# Fitting a nanobody to a helical face of an HMA domain protein

A helix that displays bulky tryptophans among charged groups and small serines poses an awkward chemical problem. A binder has to cover the greasy rings, follow the uneven surface between them, and compensate any polar group it cuts off from water. Here that surface belongs to an HMA domain-containing protein from Flavobacteriaceae, and the binder is a 118-residue nanobody.

Target sequence: MLPPFRSEIRNSPSQQTIKIYLSDESLDANIKSHLEHFTEIESIEITDTIEQNRADENLTIILKDSVDINRMKASIDSSLWWYFERDMADD

Starting nanobody: EVQLQASGGGLVQPGGSLRLSCAASGITFEDYFVSWYRQAPGKQREVVATIDSDDITYYQDSVEGRFTISRDMAKNTVYLQMNSLKPEDTAVYFCNARDELDSSVQYWGQGTQVTVSS

Predicted starting complex, target first:
Amino acid sequence: MLPPFRSEIRNSPSQQTIKIYLSDESLDANIKSHLEHFTEIESIEITDTIEQNRADENLTIILKDSVDINRMKASIDSSLWWYFERDMADD
Amino acid sequence: EVQLQASGGGLVQPGGSLRLSCAASGITFEDYFVSWYRQAPGKQREVVATIDSDDITYYQDSVEGRFTISRDMAKNTVYLQMNSLKPEDTAVYFCNARDELDSSVQYWGQGTQVTVSS
């Protein structure tokens, strides 16, 4: 039983990034659009990298330089759990 | 040991109000996303409202404007104020907390029954 998403902090010398893994590859544009309201995000890039035994699509979230990355991961996770839990539990 | 204890359910007439409480021990809600779920007989559990660690709130469309989720960090308690109750709100209500740093980690409270009937 796989969660609908997971997130990981991935920092590089030049950027603070959070990587989002989605179990449903068809949702990457929808999730990108859902997350675009966060002003702390510099950009969201969709990648086609396969990183698990299942073919998964990934989003890479690039944060602005001064953002607290741990707090941002928490906010993104909360927003995504709401997104997925709403659709699964519709009346 | 982590425990979430939901309370405040009961029988109420349509149009009435109830306030549910979810008190925690073993964790501090300040570091968690807290949600109320409900489950009616024969139906799947559904999320009703969520409050995150920054007090940002989300509501299911059918309850927005009628229900309010809130936190009292001094009491380590989350509330669901339910106004203008309808028979469709009849369900067992559960609180759920997810760790803000690893949201695969979650805890469930036991349910409290809400019955809206004339």
């Amino acid at each position: 039983m796989l969660p609908p998403f997971r997130s990981e902090i991935r920092n590089s010398p030049s950027q603070q990034t959070i990587k989002i893994y989605l179990s449903d590859e068809s949702l990457d544009a929808n999730i990108k659009s859902h997350l675009e309201h966060f002003t702390e995000i510099e950009s969201i890039e969709i990648t086609d990298t396969i990183e698990q035994n299942r073919a998964d699509e990934n989003l890479t979230i690039i944060l602005k330089d001064s953002v607290d990355i741990n707090r941002m991961k928490a906010s993104i996770d909360s927003s995504l759990w709401w997104y997925f839990e709403r659709d699964m539990a519709d009346d | 040991e982590v425990q979430l204890q939901a309370s405040g359910g009961g029988l109420v007439q349509p149009g009435g109000s109830l306030r549910l409480s979810c008190a925690a021990s073993g964790i501090t809600f300040e570091d968690y996303f807290v949600s109320w779920y409900r489950q009616a007989p024969g139906k799947q559990r559904e999320v009703v409202a969520t409050i995150d660690s920054d007090d940002i709130t989300y509501y299911q469309d059918s309850v927005e404007g009628r229900f309010t989720i809130s936190r009292d960090m001094a009491k380590n308690t989350v509330y669901l104020q339910m106004n203008s109750l309808k028979p469709e709100d009849t369900a067992v209500y559960f609180c759920n907390a997810r760790d803000e740093l690893d949201s695969s980690v979650q805890y469930w409270g036991q349910g409290t029954q809400v019955t809206v009937s004339s």

All structures and binding effects here are computed rather than measured, so they may be mistaken. Each trial makes substitutions in the parent sequence, the best design up to that point. Residues are numbered sequentially along each chain, without an antibody numbering scheme.

## Trial 1: F33Y+D54Q

Problem: Phe33 in CDR1 rests against target Ala74, Asp77 and Ser78, while Asp54 in CDR2 forms a salt bridge with target Arg71. What happens when the first gains a hydroxyl and the second becomes a neutral amide?

Solution: Predicted binding is much weaker, and the parent sequence stays. No reliable binding pose emerges, so neither substitution can be singled out.

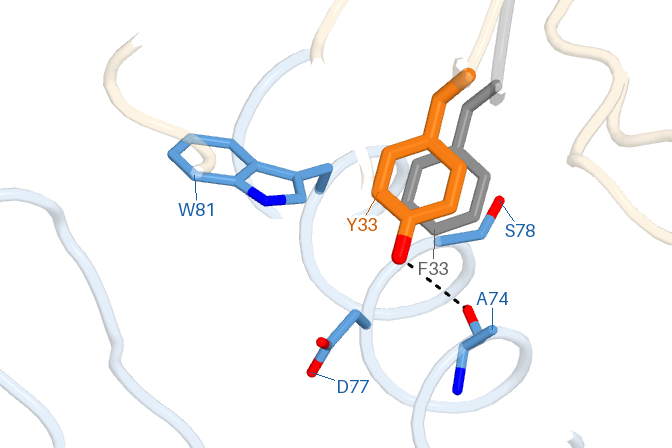
F33Y near target Ala74, Asp77, Ser78 and Trp81, with the old side chain gray, the new one orange and target residues blue. In every panel, a dashed line is a polar contact in that particular model; only those that persist from model to model count as bonds in the text.

## Trial 2: F33V+D54T

Problem: Can the compact, branched valine and threonine replace that same ring and salt bridge?

Solution: The pair scores far below the parent sequence and is dropped. The nanobody cannot be placed with confidence, perhaps for want of the ring, the charge or both.

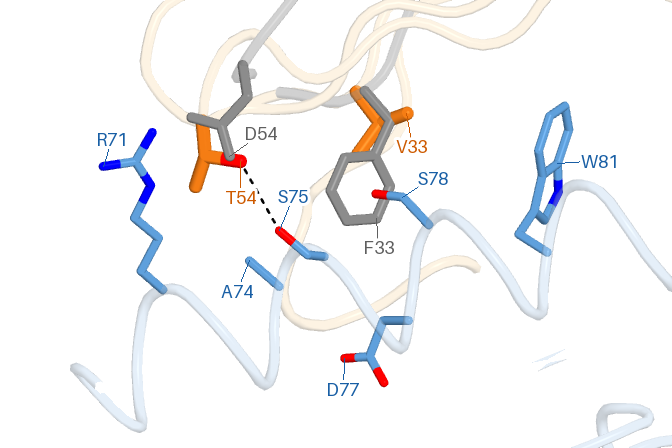
F33V+D54T beside target Arg71, Ala74, Ser75, Asp77, Ser78 and Trp81.

## Trial 3: D55G+S103L

Problem: Asp55 in CDR2 has no lasting target contact, while Ser103 in CDR3 touches and hydrogen-bonds to target Trp81. How do glycine and leucine compare?

Solution: Computed binding is about level, and the pair is not kept. Gly55 remains unengaged, and Leu103 lies against target Phe5 and Asp77. New contacts here and elsewhere may offset the lost hydrogen bond.

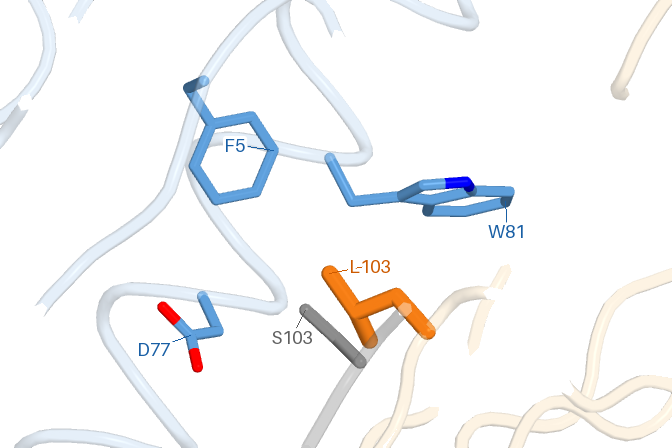
S103L with target Phe5, Asp77 and Trp81.

## Trial 4: E100D

Problem: Glu100 in CDR3 leans on target Ala74. Does it matter if this acid is one methylene shorter?

Solution: Predicted binding is stronger, and E100D joins the parent sequence. Asp100 still meets Ala74, but binder Phe33 trades that residue for target Trp81. Binder Asp52 gains a hydrogen bond to target Ser78, and binder Leu101 reaches target Asn70. The shorter side chain may let the loops settle more snugly.

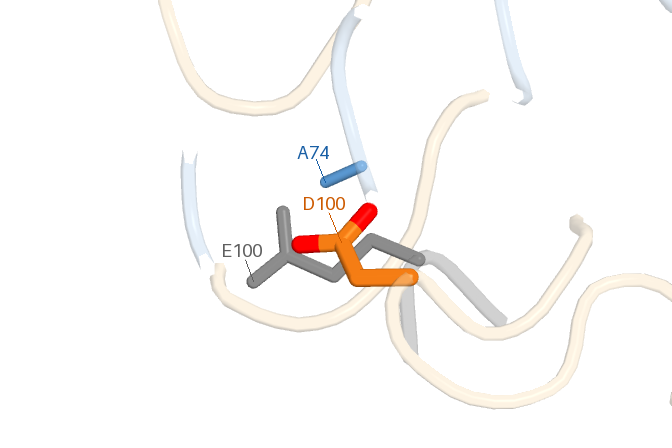
E100D next to target Ala74.

## Trial 5: L101F+D102N

Problem: In CDR3, Leu101 touches target Asn70 and its backbone hydrogen-bonds to target Lys73, which Asp102 only grazes. What do a ring and an amide change?

Solution: The pair is predicted to be harmless but offers no gain, so it is left out. Phe101 still touches Asn70, without the backbone bond, and Asn102 has no steady partner.

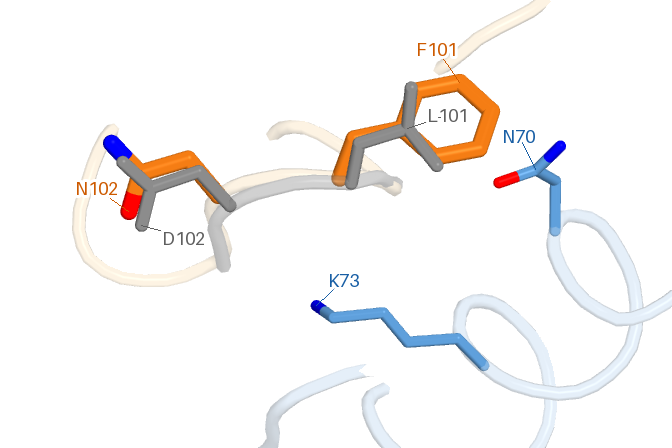
L101F+D102N alongside target Asn70 and Lys73.

## Trial 6: R98W

Problem: Arg98 in CDR3 lies against target Trp81. Would a second tryptophan suit that ring?

Solution: Computed binding goes down sharply, and Arg98 stays. There is no dependable pose to inspect. Arginine can lay its flat, positive tip over an aromatic ring, and losing such a cation–π interaction is one possible cause.

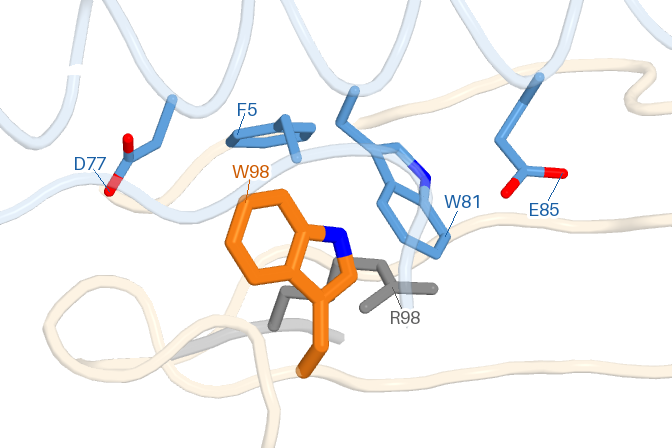
R98W among target Phe5, Asp77, Trp81 and Glu85.

## Trial 7: D54H

Problem: Binder Asp54 now touches target Arg71, pairs with its charge and hydrogen-bonds to target Ser75. How does histidine fare there?

Solution: It scores about the same as the parent sequence, which is retained. His54 rests on Arg71 without either polar link, and binder Asp52 loses its bond to target Ser78. The salt bridge therefore seems dispensable.

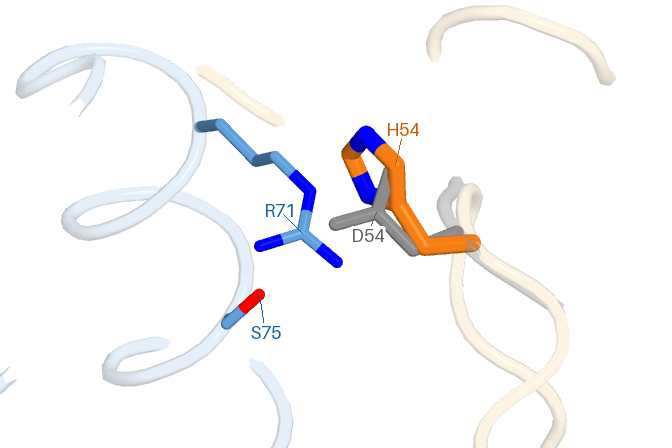
D54H with target Arg71 and Ser75.

## Trial 8: S103F

Problem: Binder Ser103 sits against target Asp77 and Trp81, hydrogen-bonding to both. What does a large aromatic side chain do here?

Solution: S103F is expected to reduce affinity and is rejected. The ring reaches target Pro3, Phe5 and Trp81, but binder Asp100 loses target Ala74, and binder Leu101 loses target Asn70 and Lys73. Making room for it probably displaces the neighboring part of CDR3.

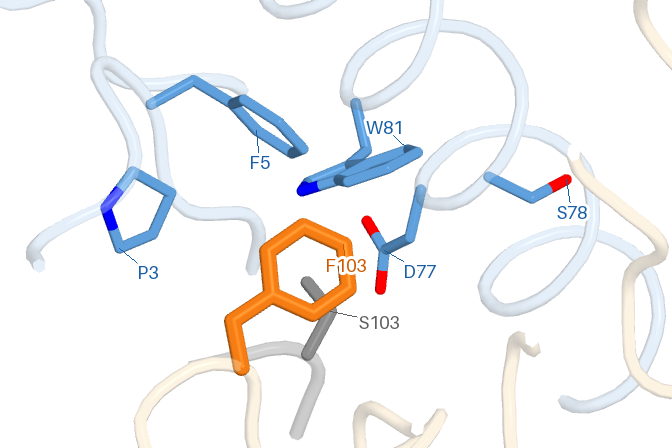
S103F near target Pro3, Phe5, Asp77 and Trp81.

## Trial 9: L101Q

Problem: Binder Leu101 presents a hydrocarbon to target Asn70 while its backbone bonds to target Lys73. What follows from a switch to glutamine?

Solution: Computed binding goes up, and L101Q is carried forward. Gln101 preserves both contacts and adds a hydrogen bond to the Asn70 backbone. An amide likely suits this polar spot because it can both pack and bond.

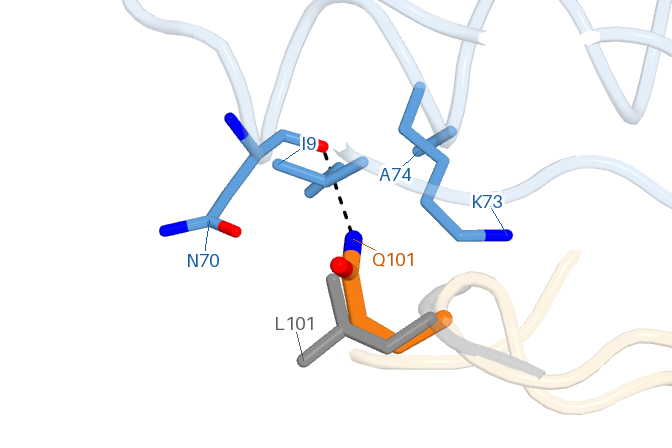
L101Q beside target Ile9, Asn70, Lys73 and Ala74.

## Trial 10: R98N

Problem: Can a short, neutral asparagine take over from binder Arg98 against target Trp81?

Solution: The substitution is predicted to be very harmful and is discarded. No trustworthy pose results. Polarity alone apparently cannot replace arginine's reach and charge.

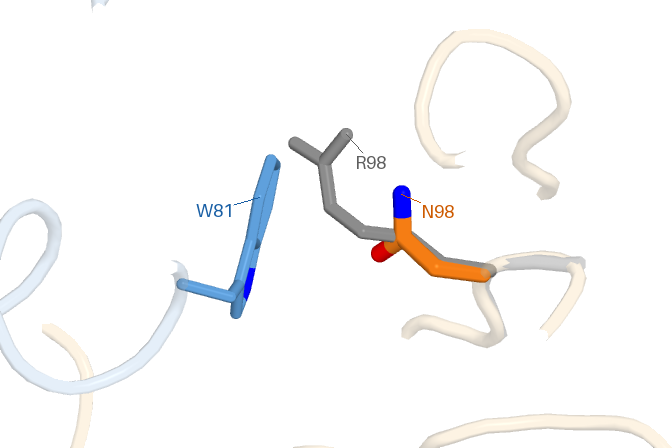
R98N with target Trp81.

## Trial 11: R98F

Problem: Phenylalanine offers a flat face with less bulk than tryptophan. How does it serve where binder Arg98 meets target Trp81?

Solution: Predicted binding is far weaker, again with no convincing pose, so Arg98 remains. Flatness does not seem to be enough either.

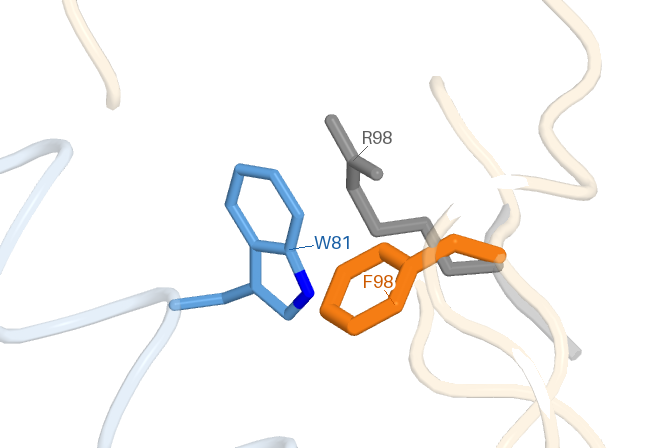
R98F by target Trp81, with the variant laid onto the earlier design's pose.

## Trial 12: D54Q+S103V

Problem: Binder Asp54 makes its salt bridge to target Arg71, and binder Ser103 contacts target Asp77 and Trp81, hydrogen-bonding to the latter. What do glutamine and valine do together?

Solution: They score above the parent sequence, and both are adopted. Gln54 lies along Arg71 and hydrogen-bonds to its side chain, its backbone and target Ser75. Val103 nestles against target Pro3, Phe5 and Asp77, while Tyr37 in the nanobody framework gains a bond to Trp81.

The new polar network, the nonpolar packing or both could be responsible. Since D54Q is acceptable here, F33Y becomes the likelier culprit in trial 1, although the backgrounds differ.

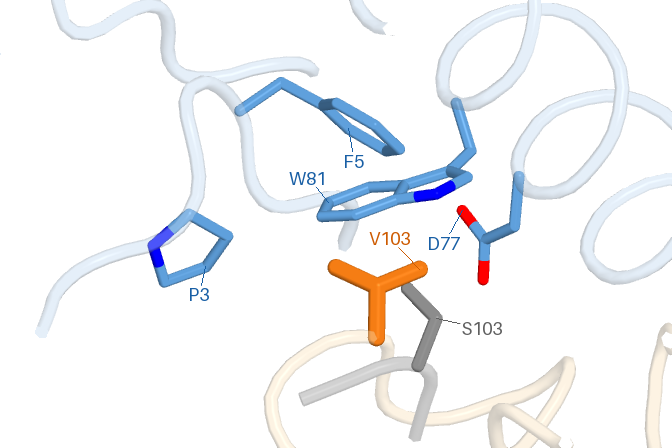
S103V among target Pro3, Phe5, Asp77 and Trp81.

## Trial 13: Y59V+R98P

Problem: Tyr59 in CDR2 just brushes target Trp82, and binder Arg98 rests on target Trp81. What is the effect of valine and proline?

Solution: Computed binding falls steeply, and neither is kept. Both contacts survive, yet binder Asp52, Gln54 and Gln101 lose interactions with target Ser78, Arg71 and Lys73, respectively. Removing arginine is the likely cause, given the other substitutions there, but Y59V may contribute.

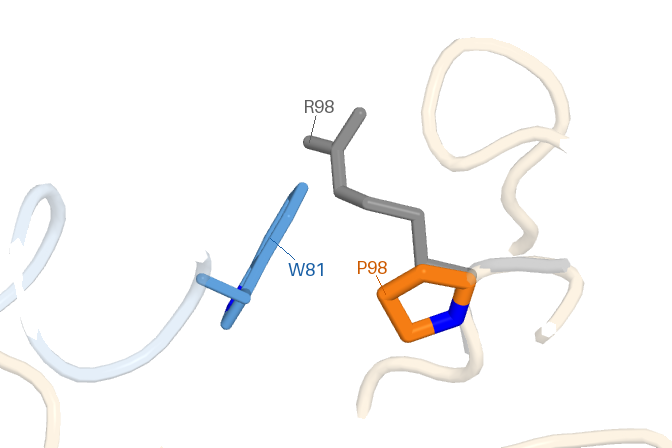
R98P next to target Trp81.

## Trial 14: D52L

Problem: Asp52 in CDR2 touches target Ser78 and hydrogen-bonds to it. Can leucine, similarly branched but nonpolar, stand in?

Solution: D52L is expected to reduce affinity greatly and is set aside. Leu52 meets target Ser78 and Ser79, but the pose shifts, bringing binder Ile56 and Tyr58 onto a patch formed by target His34, His37 and Phe38. Hydrogen bonds to target Trp81 and the Arg71 backbone disappear. A polar partner for Ser78 may help hold the nanobody in register.

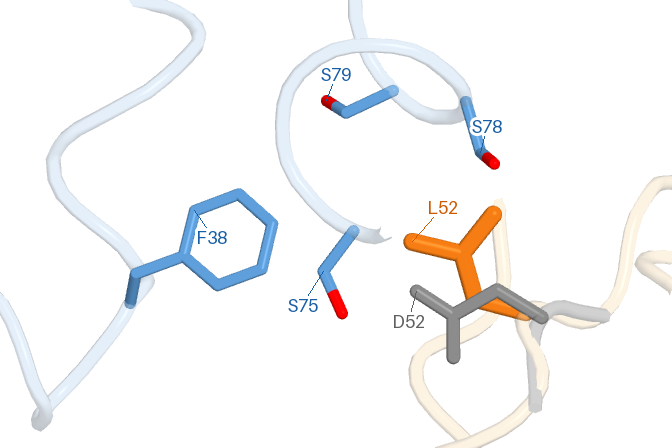
D52L near target Phe38, Ser75, Ser78 and Ser79, with the old binder laid onto the new pose.

## Trial 15: F33V

Problem: Binder Phe33 spans target Asp77, Ser78 and Trp81. What does valine do as a lone substitution?

Solution: The variant scores far below the parent sequence, so Phe33 stays. Its pose is uncertain, but valine is probably too short to cover this stretch of helix. F33V alone could thus account for trial 2.

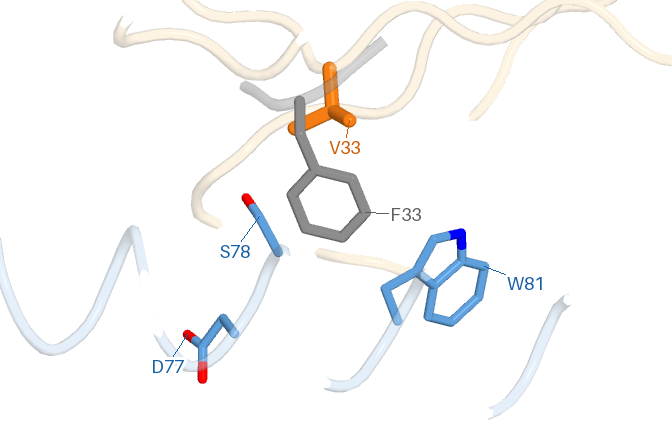
F33V with target Asp77, Ser78 and Trp81.

## Trial 16: V103T

Problem: Binder Val103 fits against target Pro3, Phe5 and Asp77. Does exchanging one methyl for a hydroxyl matter?

Solution: Predicted binding is much weaker, and valine is retained. Thr103 only skims target Asp77 and Trp81, and binder Phe33, Tyr37 and Gln101 each lose an interaction. Because the shapes are so alike, this suggests that the target's Pro3 and Phe5 patch prefers a nonpolar partner.

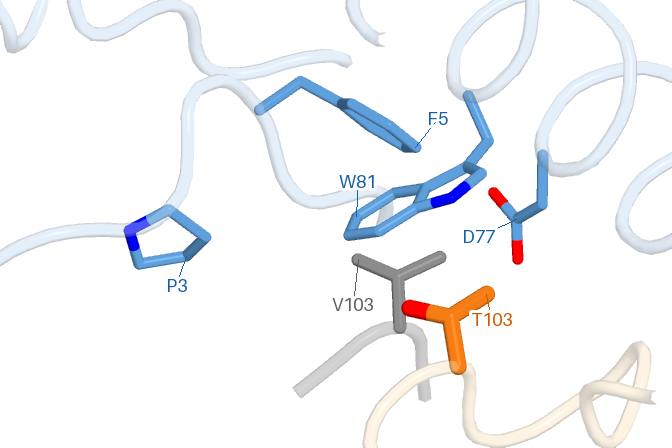
V103T beside target Pro3, Phe5, Asp77 and Trp81.

## Trial 17: Y58F

Problem: Tyr58 in CDR2 lies over target Ser79 and Trp82. What happens without its hydroxyl?

Solution: Computed binding hardly moves, and the parent sequence keeps tyrosine. Phe58 holds both contacts and also touches target Ser78, so the ring seems to do the work.

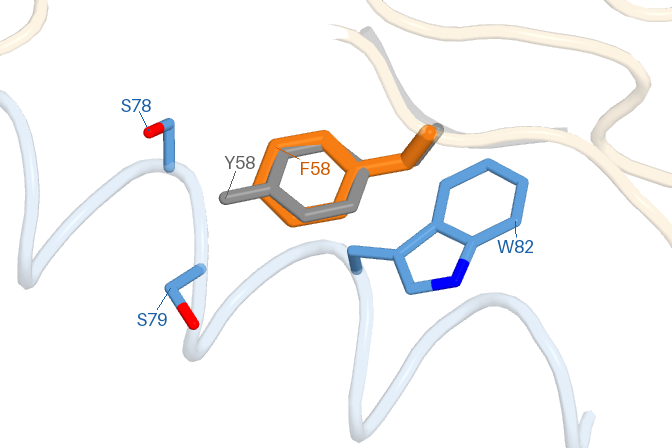
Y58F alongside target Ser78, Ser79 and Trp82.

## Trial 18: S53D+Y58K

Problem: Ser53 in CDR2 scarcely reaches target Ala74, while binder Tyr58 covers target Ser79 and Trp82. How do charged side chains fare at these positions?

Solution: Together they are predicted to be highly harmful and are dropped. With no credible pose, the cause stays open. Losing the ring beside Trp82 and pushing charge into the interface are both plausible.

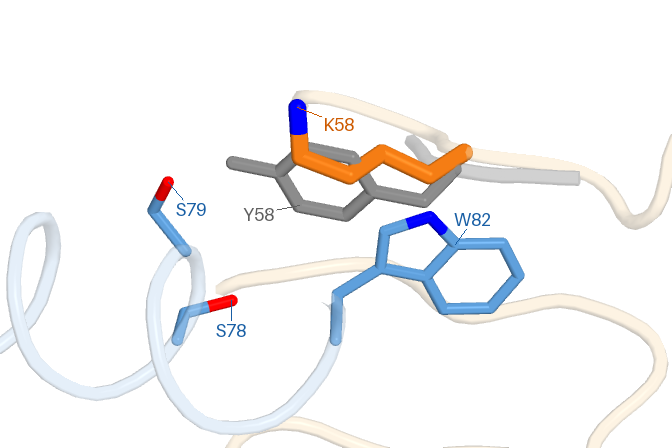
Y58K near target Ser78, Ser79 and Trp82.

## Trial 19: D52N+Y59I

Problem: Binder Asp52 touches and hydrogen-bonds to target Ser78, and binder Tyr59 makes glancing contact with target Trp82. What comes of asparagine and isoleucine?

Solution: The pair is expected to enhance affinity and enters the parent sequence. Asn52 keeps the hydrogen bond, and Ile59 remains marginal, so the contacts do not explain the gain. A neutral amide may cost less to bury than an acid, but neither substitution is tested alone.

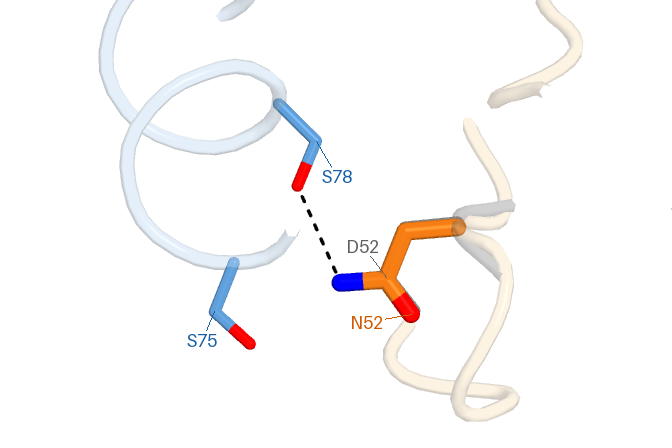
D52N with target Ser75 and Ser78.

## The resulting design

The best design overall carries D52N+D54Q+Y59I+E100D+L101Q+S103V. Its predicted binding is far stronger than that of the starting nanobody, and its interface is modelled with moderate confidence.

Final sequence: EVQLQASGGGLVQPGGSLRLSCAASGITFEDYFVSWYRQAPGKQREVVATINSQDITYIQDSVEGRFTISRDMAKNTVYLQMNSLKPEDTAVYFCNARDDQDVSVQYWGQGTQVTVSS

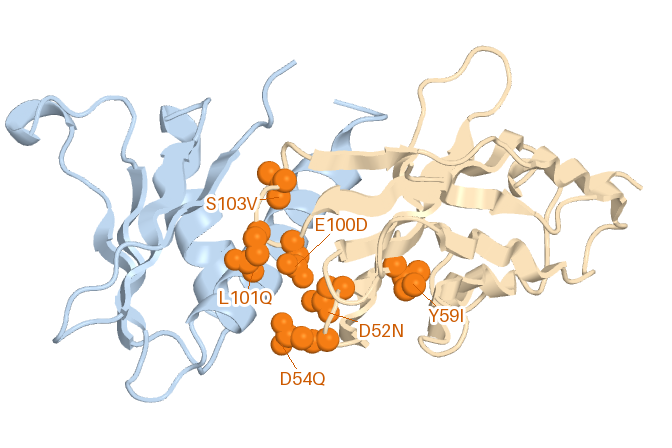
The whole final complex, with the target pale blue, the binder pale orange and side chains that differ from the start as orange spheres.

## What this target wants from a binder

The predictions favor covering the target's two tryptophans. Binder Phe33 and Arg98 meet target Trp81, and every variant that replaces either scores far lower. By target Trp82, binder position 58 accepts tyrosine or phenylalanine. Framework residues Tyr37, Val47 and Thr50 complete the contact with these rings and target Glu85, though they are never varied.

Along the polar part of the helix, the favored design uses neutral amides: Asn52 for target Ser78, Gln54 for target Arg71 and Ser75, and Gln101 for the backbone of target Asn70. Of these, only Gln101 shows a predicted benefit in isolation. In CDR3, the predictions also prefer aspartate to glutamate at 100, and a compact, nonpolar valine at 103, facing target Pro3 and Phe5.

They argue against shrinking binder Phe33, replacing Arg98, putting leucine at 52, using threonine or phenylalanine at 103, and combining Asp53 with Lys58.